Engineer: The target is a DUF2203 family protein from Paenibacillus.

Target sequence: MNRRFFTPREANELLPFIREDIVRLQKTKREFVEIALKLREMRITHEQASKEPPEDDLFQMEASMEFLQMEAKTLSDSIRLKGAELKDVDHGLVDFPARINGEEVLLCWKQGEERIEFYHGRDDGFRGRRPIPEGLE

Starting nanobody, numbered sequentially: EVQLVESGGGVVQPGGSLRLSCVASRITLSSFNIAWYRQTPGNQRDWLATIQLFQEDTYADSVKGRFTVSRDNAKNTVYLQMNSLRPEDTALYYCRDEKNNYWGQGTLVTVSS

The predicted pose of the binder on its target:
């Protein structure tokens, strides 16, 4: 499948759908972490009491975690199929391949920002991002 | 107390494979952001790979295509699958909790004929 290159306008038009996917992915991650923490706490408690955890509870918790992993993959695939690159789930960092002045770059968005206004080189990362030149659209 | 324990190191011939394990105990959120490093005789620790929950794994160029990270959340364990091993992969291998900067004690990998 061909790699998509975005103009700032095209990336901004996609942004509402990316936002929705990110929020759902973050919710999925919180649910997964909550179950993982409960599972770990249960195992520690039973180990201290020299008892095995209830087998049915372990199975249900593990199955829920597997389901949440599948859901997370579906959401991350949704972002990738739109042509975006998910960089950080917790902070909501998403990059969009683009060309500026003939150079391949990444348009950069962080959750909480109203619009995509920054870019960086592939190796520069979020910390190296610069404002998109005025007049590009 | 929080501990990371590496295992699975050993002696292997060039071209062989090994799977390292990193078992986290008493770590809650930190077990979900784990990286592998190695330390060679030159006393440098080199980053190899990082696994984060629900994000794409990342790899150093030197191991990309040969090493793969994976996770077993039920066992609170992260793995480093090392294929096509070379003599220069001989090192002490560590896992690290990237968020809390906690290191394991390391497992030795020796690649020699």
């Amino acid at each position: 499948m061909n790699r998509r290159f975005f103009t700032p306008r095209e990336a901004n038009e996609l942004l509402p759908f990316i936002r929705e996917d990110i929020v759902r992915l973050q919710k999925t991650k919180r649910e997964f972490v909550e179950i993982a923490l409960k599972l770990r706490e249960m195992r520690i408690t039973h180990e201290q009491a020299s008892k095995e955890p209830p087998e049915d509870d372990l199975f249900q918790m593990e199955a829920s975690m597997e389901f949440l992993q599948m859901e997370a993959k579906t959401l991350s695939d949704s972002i990738r199929l739109k042509g975006a690159e998910l960089k950080d789930v917790d902070h909501g960092l998403v990059d969009f391949p683009a060309r500026i002045n003939g150079e391949e770059v990444l348009l950069c968005w962080k959750q909480g920002e109203e619009r995509i206004e920054f870019y960086h080189g592939r190796d520069d990362g979020f910390r190296g991002r610069r404002p998109i030149p005025e007049g590009l659209e | 107390e929080v501990q990371l324990v590496e295992s699975g190191g050993g002696v292997v011939q060039p071209g062989g494979s090994l799977r390292l394990s990193c078992v986290a105990s008493r770590i809650t959120l930190s077990s979900f952001n784990i990286a592998w490093y190695r330390q060679t005789p030159g006393n440098q620790r080199d980053w190899l790979a990082t696994i984060q929950l629900f994000q794409e794994d990342t790899y150093a160029d030197s191991v990309k295509g040969r090493f793969t990270v994976s996770r077993d959340n039920a066992k609170n364990t992260v793995y480093l699958q090392m294929n096509s091993l070379r003599p220069e992969d001989t090192a002490l291998y560590y896992c690290r909790d990237e968020k809390n900067n906690y290191w394991g004690q390391g497992t030795l990998v020796t690649v020699s004929s």

Analyst: All structures and binding outcomes here are computer predictions, not lab measurements.

Engineer: What does T28A do in the binder's CDR1?

Analyst: The mutant is about level in the prediction, so the start remains the template. Thr28 has no stable target contact, and alanine only grazes the target's Ala36 and Arg40.

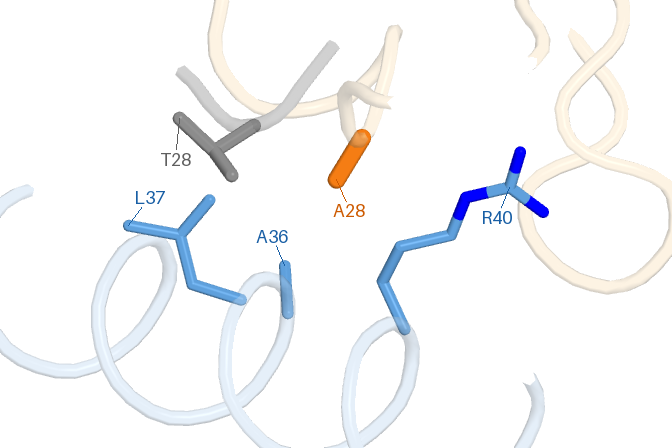
T28A near target Ala36, Leu37 and Arg40, with the old side chain gray, the new one orange and target residues blue. These views use one predicted model apiece and draw its polar contacts as dashes; the description keeps to bonds found in a majority of the models.

Engineer: And S30V, in the same loop?

Analyst: It comes out ahead in the prediction and becomes the template. Valine is more hydrophobic than serine, but neither holds a steady target contact here, so the contacts don't explain the gain.

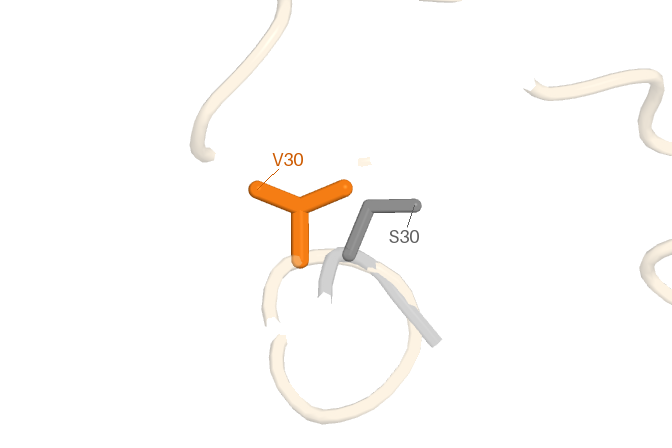
S30V, with no target residue close enough to draw.

Engineer: What about L53V with F54H, in CDR2?

Analyst: That pair falls far behind, with no reliable pose predicted. In the template, both residues lie against the target's helical Lys29 and Phe32, and Phe54 also reaches Leu25, Thr28, Gln69 and Ala72. Shortening one and making the other more polar probably weakens this hydrophobic core, though the effects can't be separated.

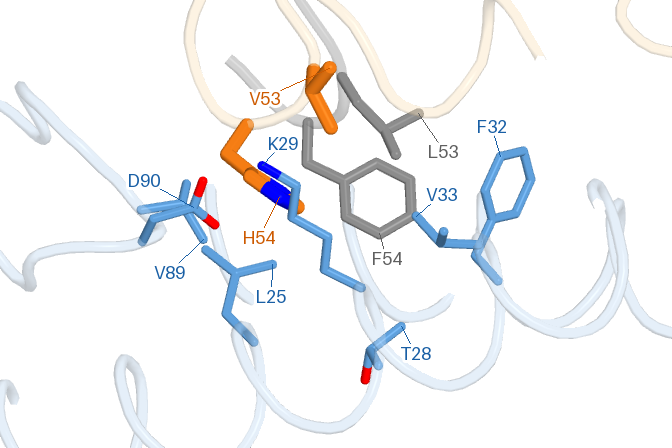
L53V and F54H laid onto the earlier pose, near target Leu25, Lys29, Phe32 and Val33.

Engineer: How does Q55I fare, next along CDR2?

Analyst: It roughly ties, and the template stays. Gln55 hydrogen-bonds to the backbone of the target's Lys87 and Val89. Isoleucine instead rests along Leu86 through Val89, mostly a strand, perhaps making up in nonpolar contact what it loses in hydrogen bonds.

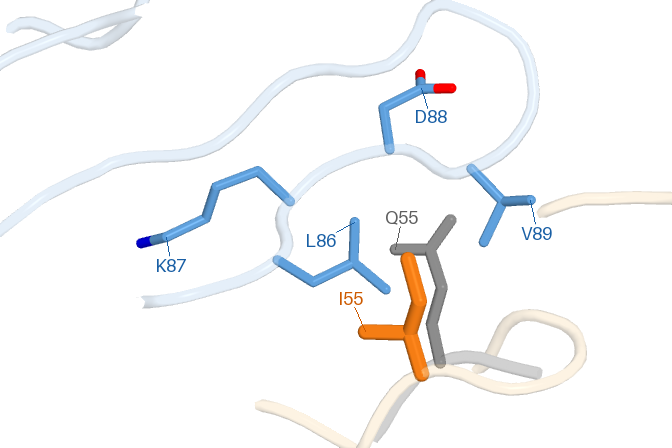
Q55I beside target Leu86, Lys87, Asp88 and Val89.

Engineer: Suppose R26W in CDR1 is combined with F54A?

Analyst: The mutant lands far behind, and its predicted placement is uncertain. The binder's Arg26 only brushes the target's Arg40, whereas Phe54 nestles against the helices. Losing that ring is the likelier cause, but neither change is isolated.

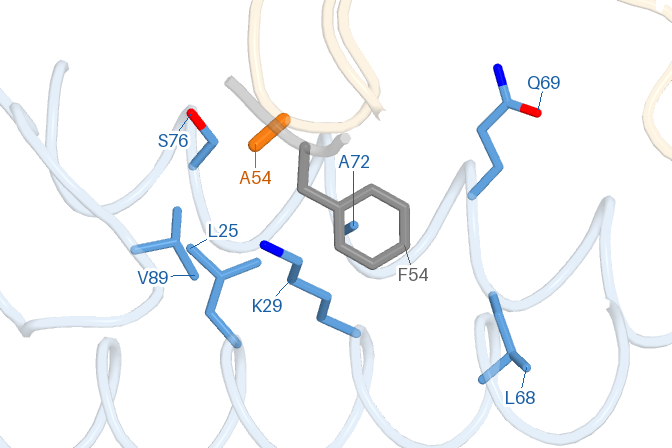
F54A near target Leu25, Lys29, Gln69 and Ala72.

Engineer: What happens with L29I in CDR1?

Analyst: The prediction hardly moves, and the change isn't kept. In this template, the binder's Leu29 just skims the target's Leu37, and isoleucine makes no lasting contact, so little seems at stake.

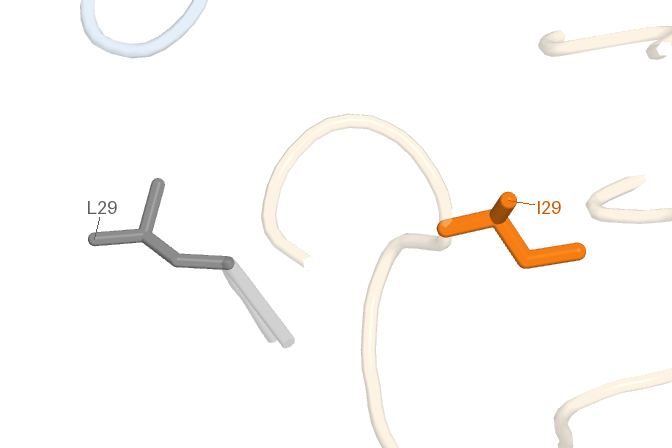
L29I, with the old binder laid onto the new pose and no target residue close enough to draw.

Engineer: And T28A together with Q55V?

Analyst: This mutant comes out ahead, and both changes enter the template. The binder's Ala28 settles against the target's Leu37, which threonine only grazed. Val55 trades glutamine's backbone hydrogen bonds for contact with the target's Leu86 and Lys87. T28A alone was neutral on an earlier template, which hints at valine, but the credit remains unassigned.

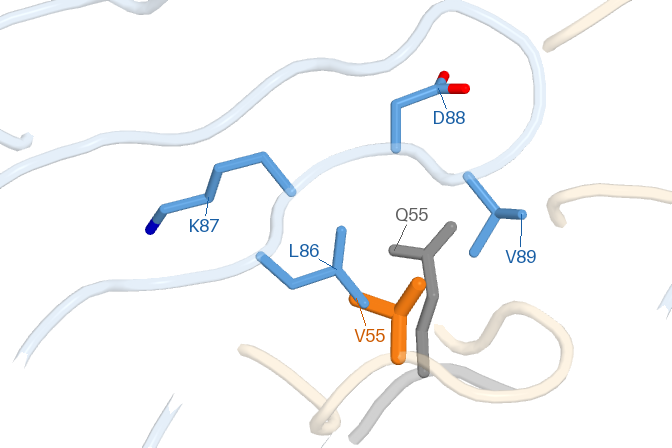
Q55V beside target Leu86, Lys87, Asp88 and Val89.

Engineer: What does F54I do?

Analyst: It comes out behind in the prediction and is dropped. Isoleucine keeps the target's Lys29, Phe32 and Ala72 but loses Leu25, Thr28 and Gln69, and the pose shifts. Branching close to the backbone may give it an awkward shape for this spot.

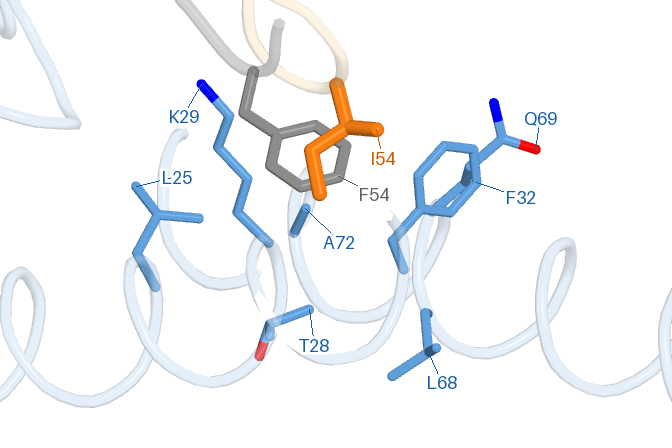
F54I among target Leu25, Thr28, Lys29, Phe32, Gln69 and Ala72.

Engineer: How about L53R?

Analyst: Arginine puts the mutant far behind, without a dependable predicted pose. Leu53 lies against the target's Phe32 and Lys29. A long, positive side chain probably suits neither that nonpolar ring nor the lysine's like charge.

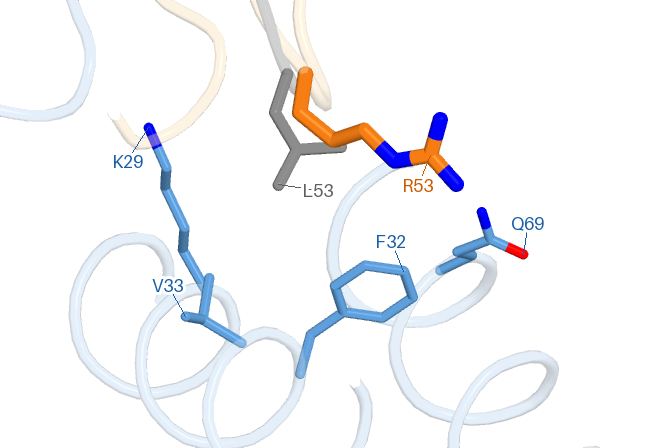
L53R near target Lys29, Phe32, Val33 and Gln69.

Engineer: Back in CDR1, what does S31D do?

Analyst: The prediction puts it ahead, making it the template. Aspartate keeps serine's contact with the target's Val33 and adds a salt bridge to Lys29. That pairing plausibly outweighs repulsion from the target's nearby Asp90. Meanwhile, the binder's Phe54 loses touch with the target's Leu25 and Thr28.

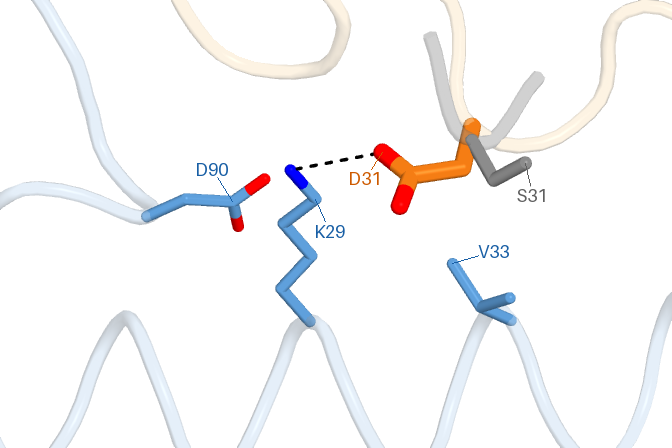
S31D with target Lys29, Val33 and Asp90.

Engineer: And I27P?

Analyst: It finishes about even and isn't adopted. Isoleucine and proline both merely brush the target's Arg40, so this edge of CDR1 seems to tolerate a stiffer backbone without benefiting.

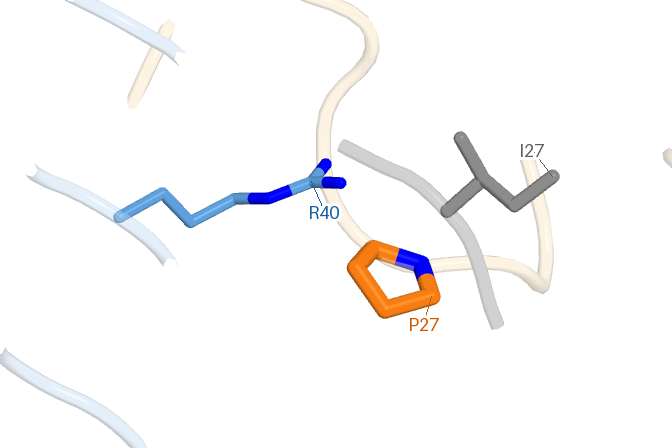
I27P near target Arg40.

Engineer: What comes of A28G plus F54G?

Analyst: The pair trails far behind in the prediction. Gly28 loosens alanine's contact with the target's Arg40. Gly54 gives up the ring's contacts with Lys29, Phe32 and Gln69, and the pose shifts, bringing the binder's Leu53 onto the target's Gln69 and Ala72. The missing ring is my main suspect, although both changes come together.

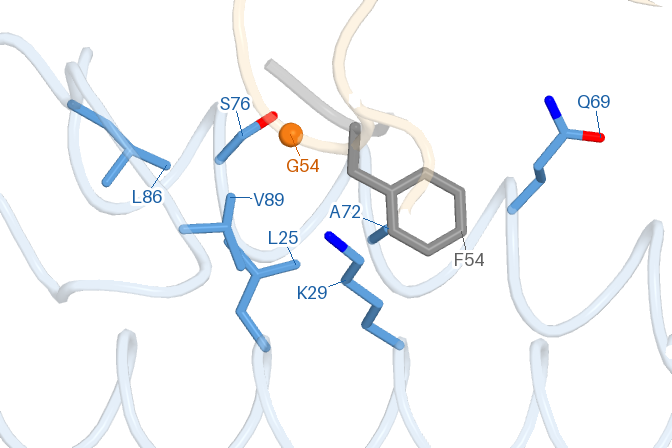
F54G near target Lys29, Gln69, Ala72, Ser76, Leu86 and Val89.

Engineer: What about L53E?

Analyst: Far behind is where it ends up. Glutamate loses leucine's snug fit against the target's Lys29 and Phe32, and only skims Phe32, Gln69 and Val89. Since both charges fare badly, position 53 seems to need a nonpolar side chain, even beside a lysine.

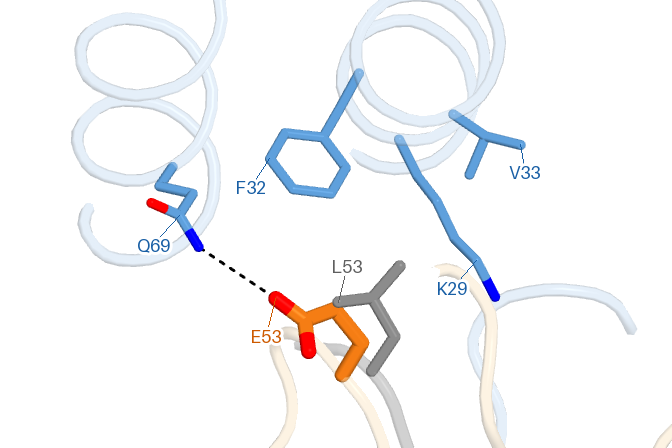
L53E near target Lys29, Phe32, Val33 and Gln69.

Engineer: How does F54L compare?

Analyst: Leucine comes out ahead in the prediction and joins the template. It keeps the ring's contacts with the target's Lys29, Phe32, Gln69 and Ala72. The binder's Val55 now reaches the target's Leu25 and Val89, and framework Ser62 hydrogen-bonds to the target's Asp123, while some CDR1 contacts fade. Leucine branches farther out than isoleucine and may fill the site while letting its neighbors settle closer.

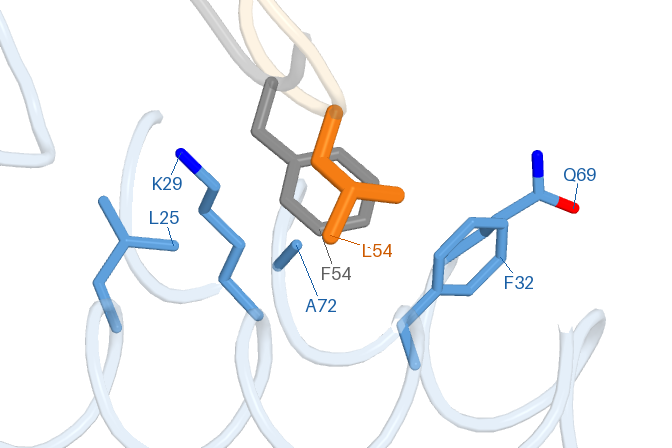
F54L among target Leu25, Lys29, Phe32, Gln69 and Ala72.

Engineer: And V55I?

Analyst: There's no clear difference, so valine stays. Both side chains meet the target's Leu25, Leu86 and Val89, and the extra carbon appears to add little.

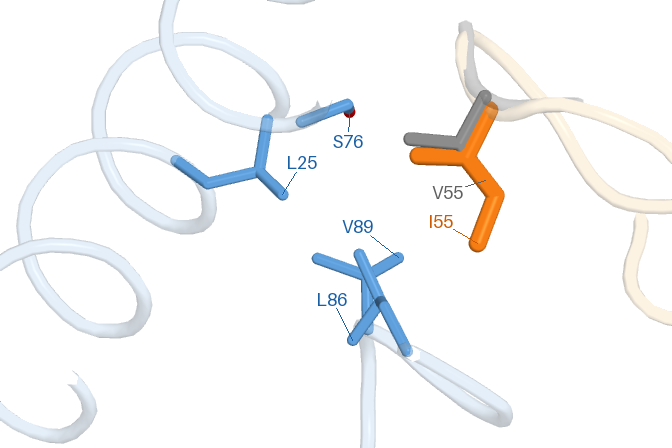
V55I with target Leu25, Ser76, Leu86 and Val89.

Engineer: What does A28G do alone?

Analyst: It draws level, leaving the template unchanged. Alanine by now only grazes the target's Arg40, and glycine has no stable contact. This supports F54G as the cause of the earlier pair's loss, though the template differs.

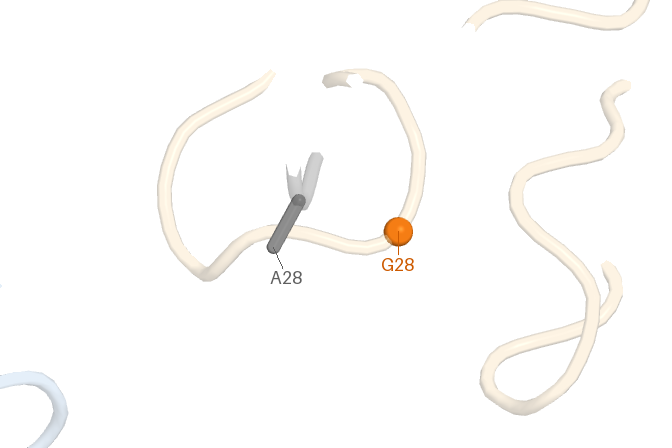
A28G, with the old binder laid onto the new pose and no target residue close enough to draw.

Engineer: Which design is best overall?

Analyst: The one carrying T28A, S30V, S31D, Q55V and F54L. It comes out far ahead of the start in the prediction, with a confidently modelled interface.

Its sequence: EVQLVESGGGVVQPGGSLRLSCVASRIALVDFNIAWYRQTPGNQRDWLATIQLLVEDTYADSVKGRFTVSRDNAKNTVYLQMNSLRPEDTALYYCRDEKNNYWGQGTLVTVSS

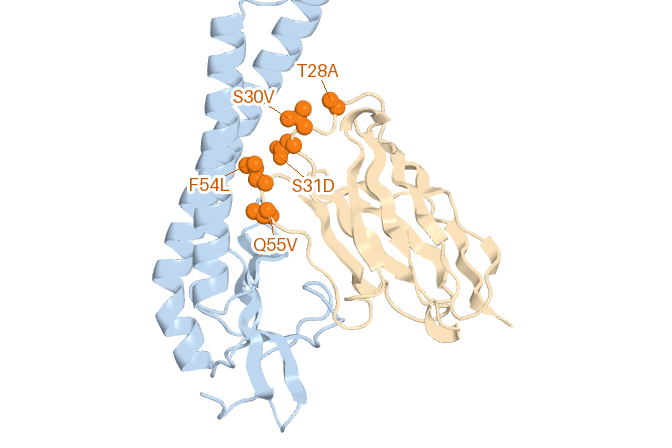
The final complex, with the target pale blue, the binder pale orange and side chains that differ from the start as orange spheres.

Engineer: What does this target want from a binder?

Analyst: The predictions favor a hydrophobic CDR2 core. Leucines at binder positions 53 and 54 cover the target's Lys29 and Phe32, with Leu54 also reaching Gln69 and Ala72. At 55, valine or isoleucine suits the target's Leu25, Leu86 and Val89. In CDR1, they favor aspartate at 31, paired with the target's Lys29, and valine at 30, which ends up against Leu37.

Polar contacts surround that core in the model, though no change tests them directly. The binder's Gln52 hydrogen-bonds to the backbone of the target's Lys87 and Val89, and its Asn33 to Asp88 and Asp90. Binder Asp61 and Lys99 form salt bridges with target Arg122 and Asp90, respectively.

Binder positions 27 to 29 seem tolerant of the changes tried. The predictions argue against either charge at 53 and against isoleucine at 54. Glycine, alanine and histidine at 54 also look best avoided, though each appears only alongside another change.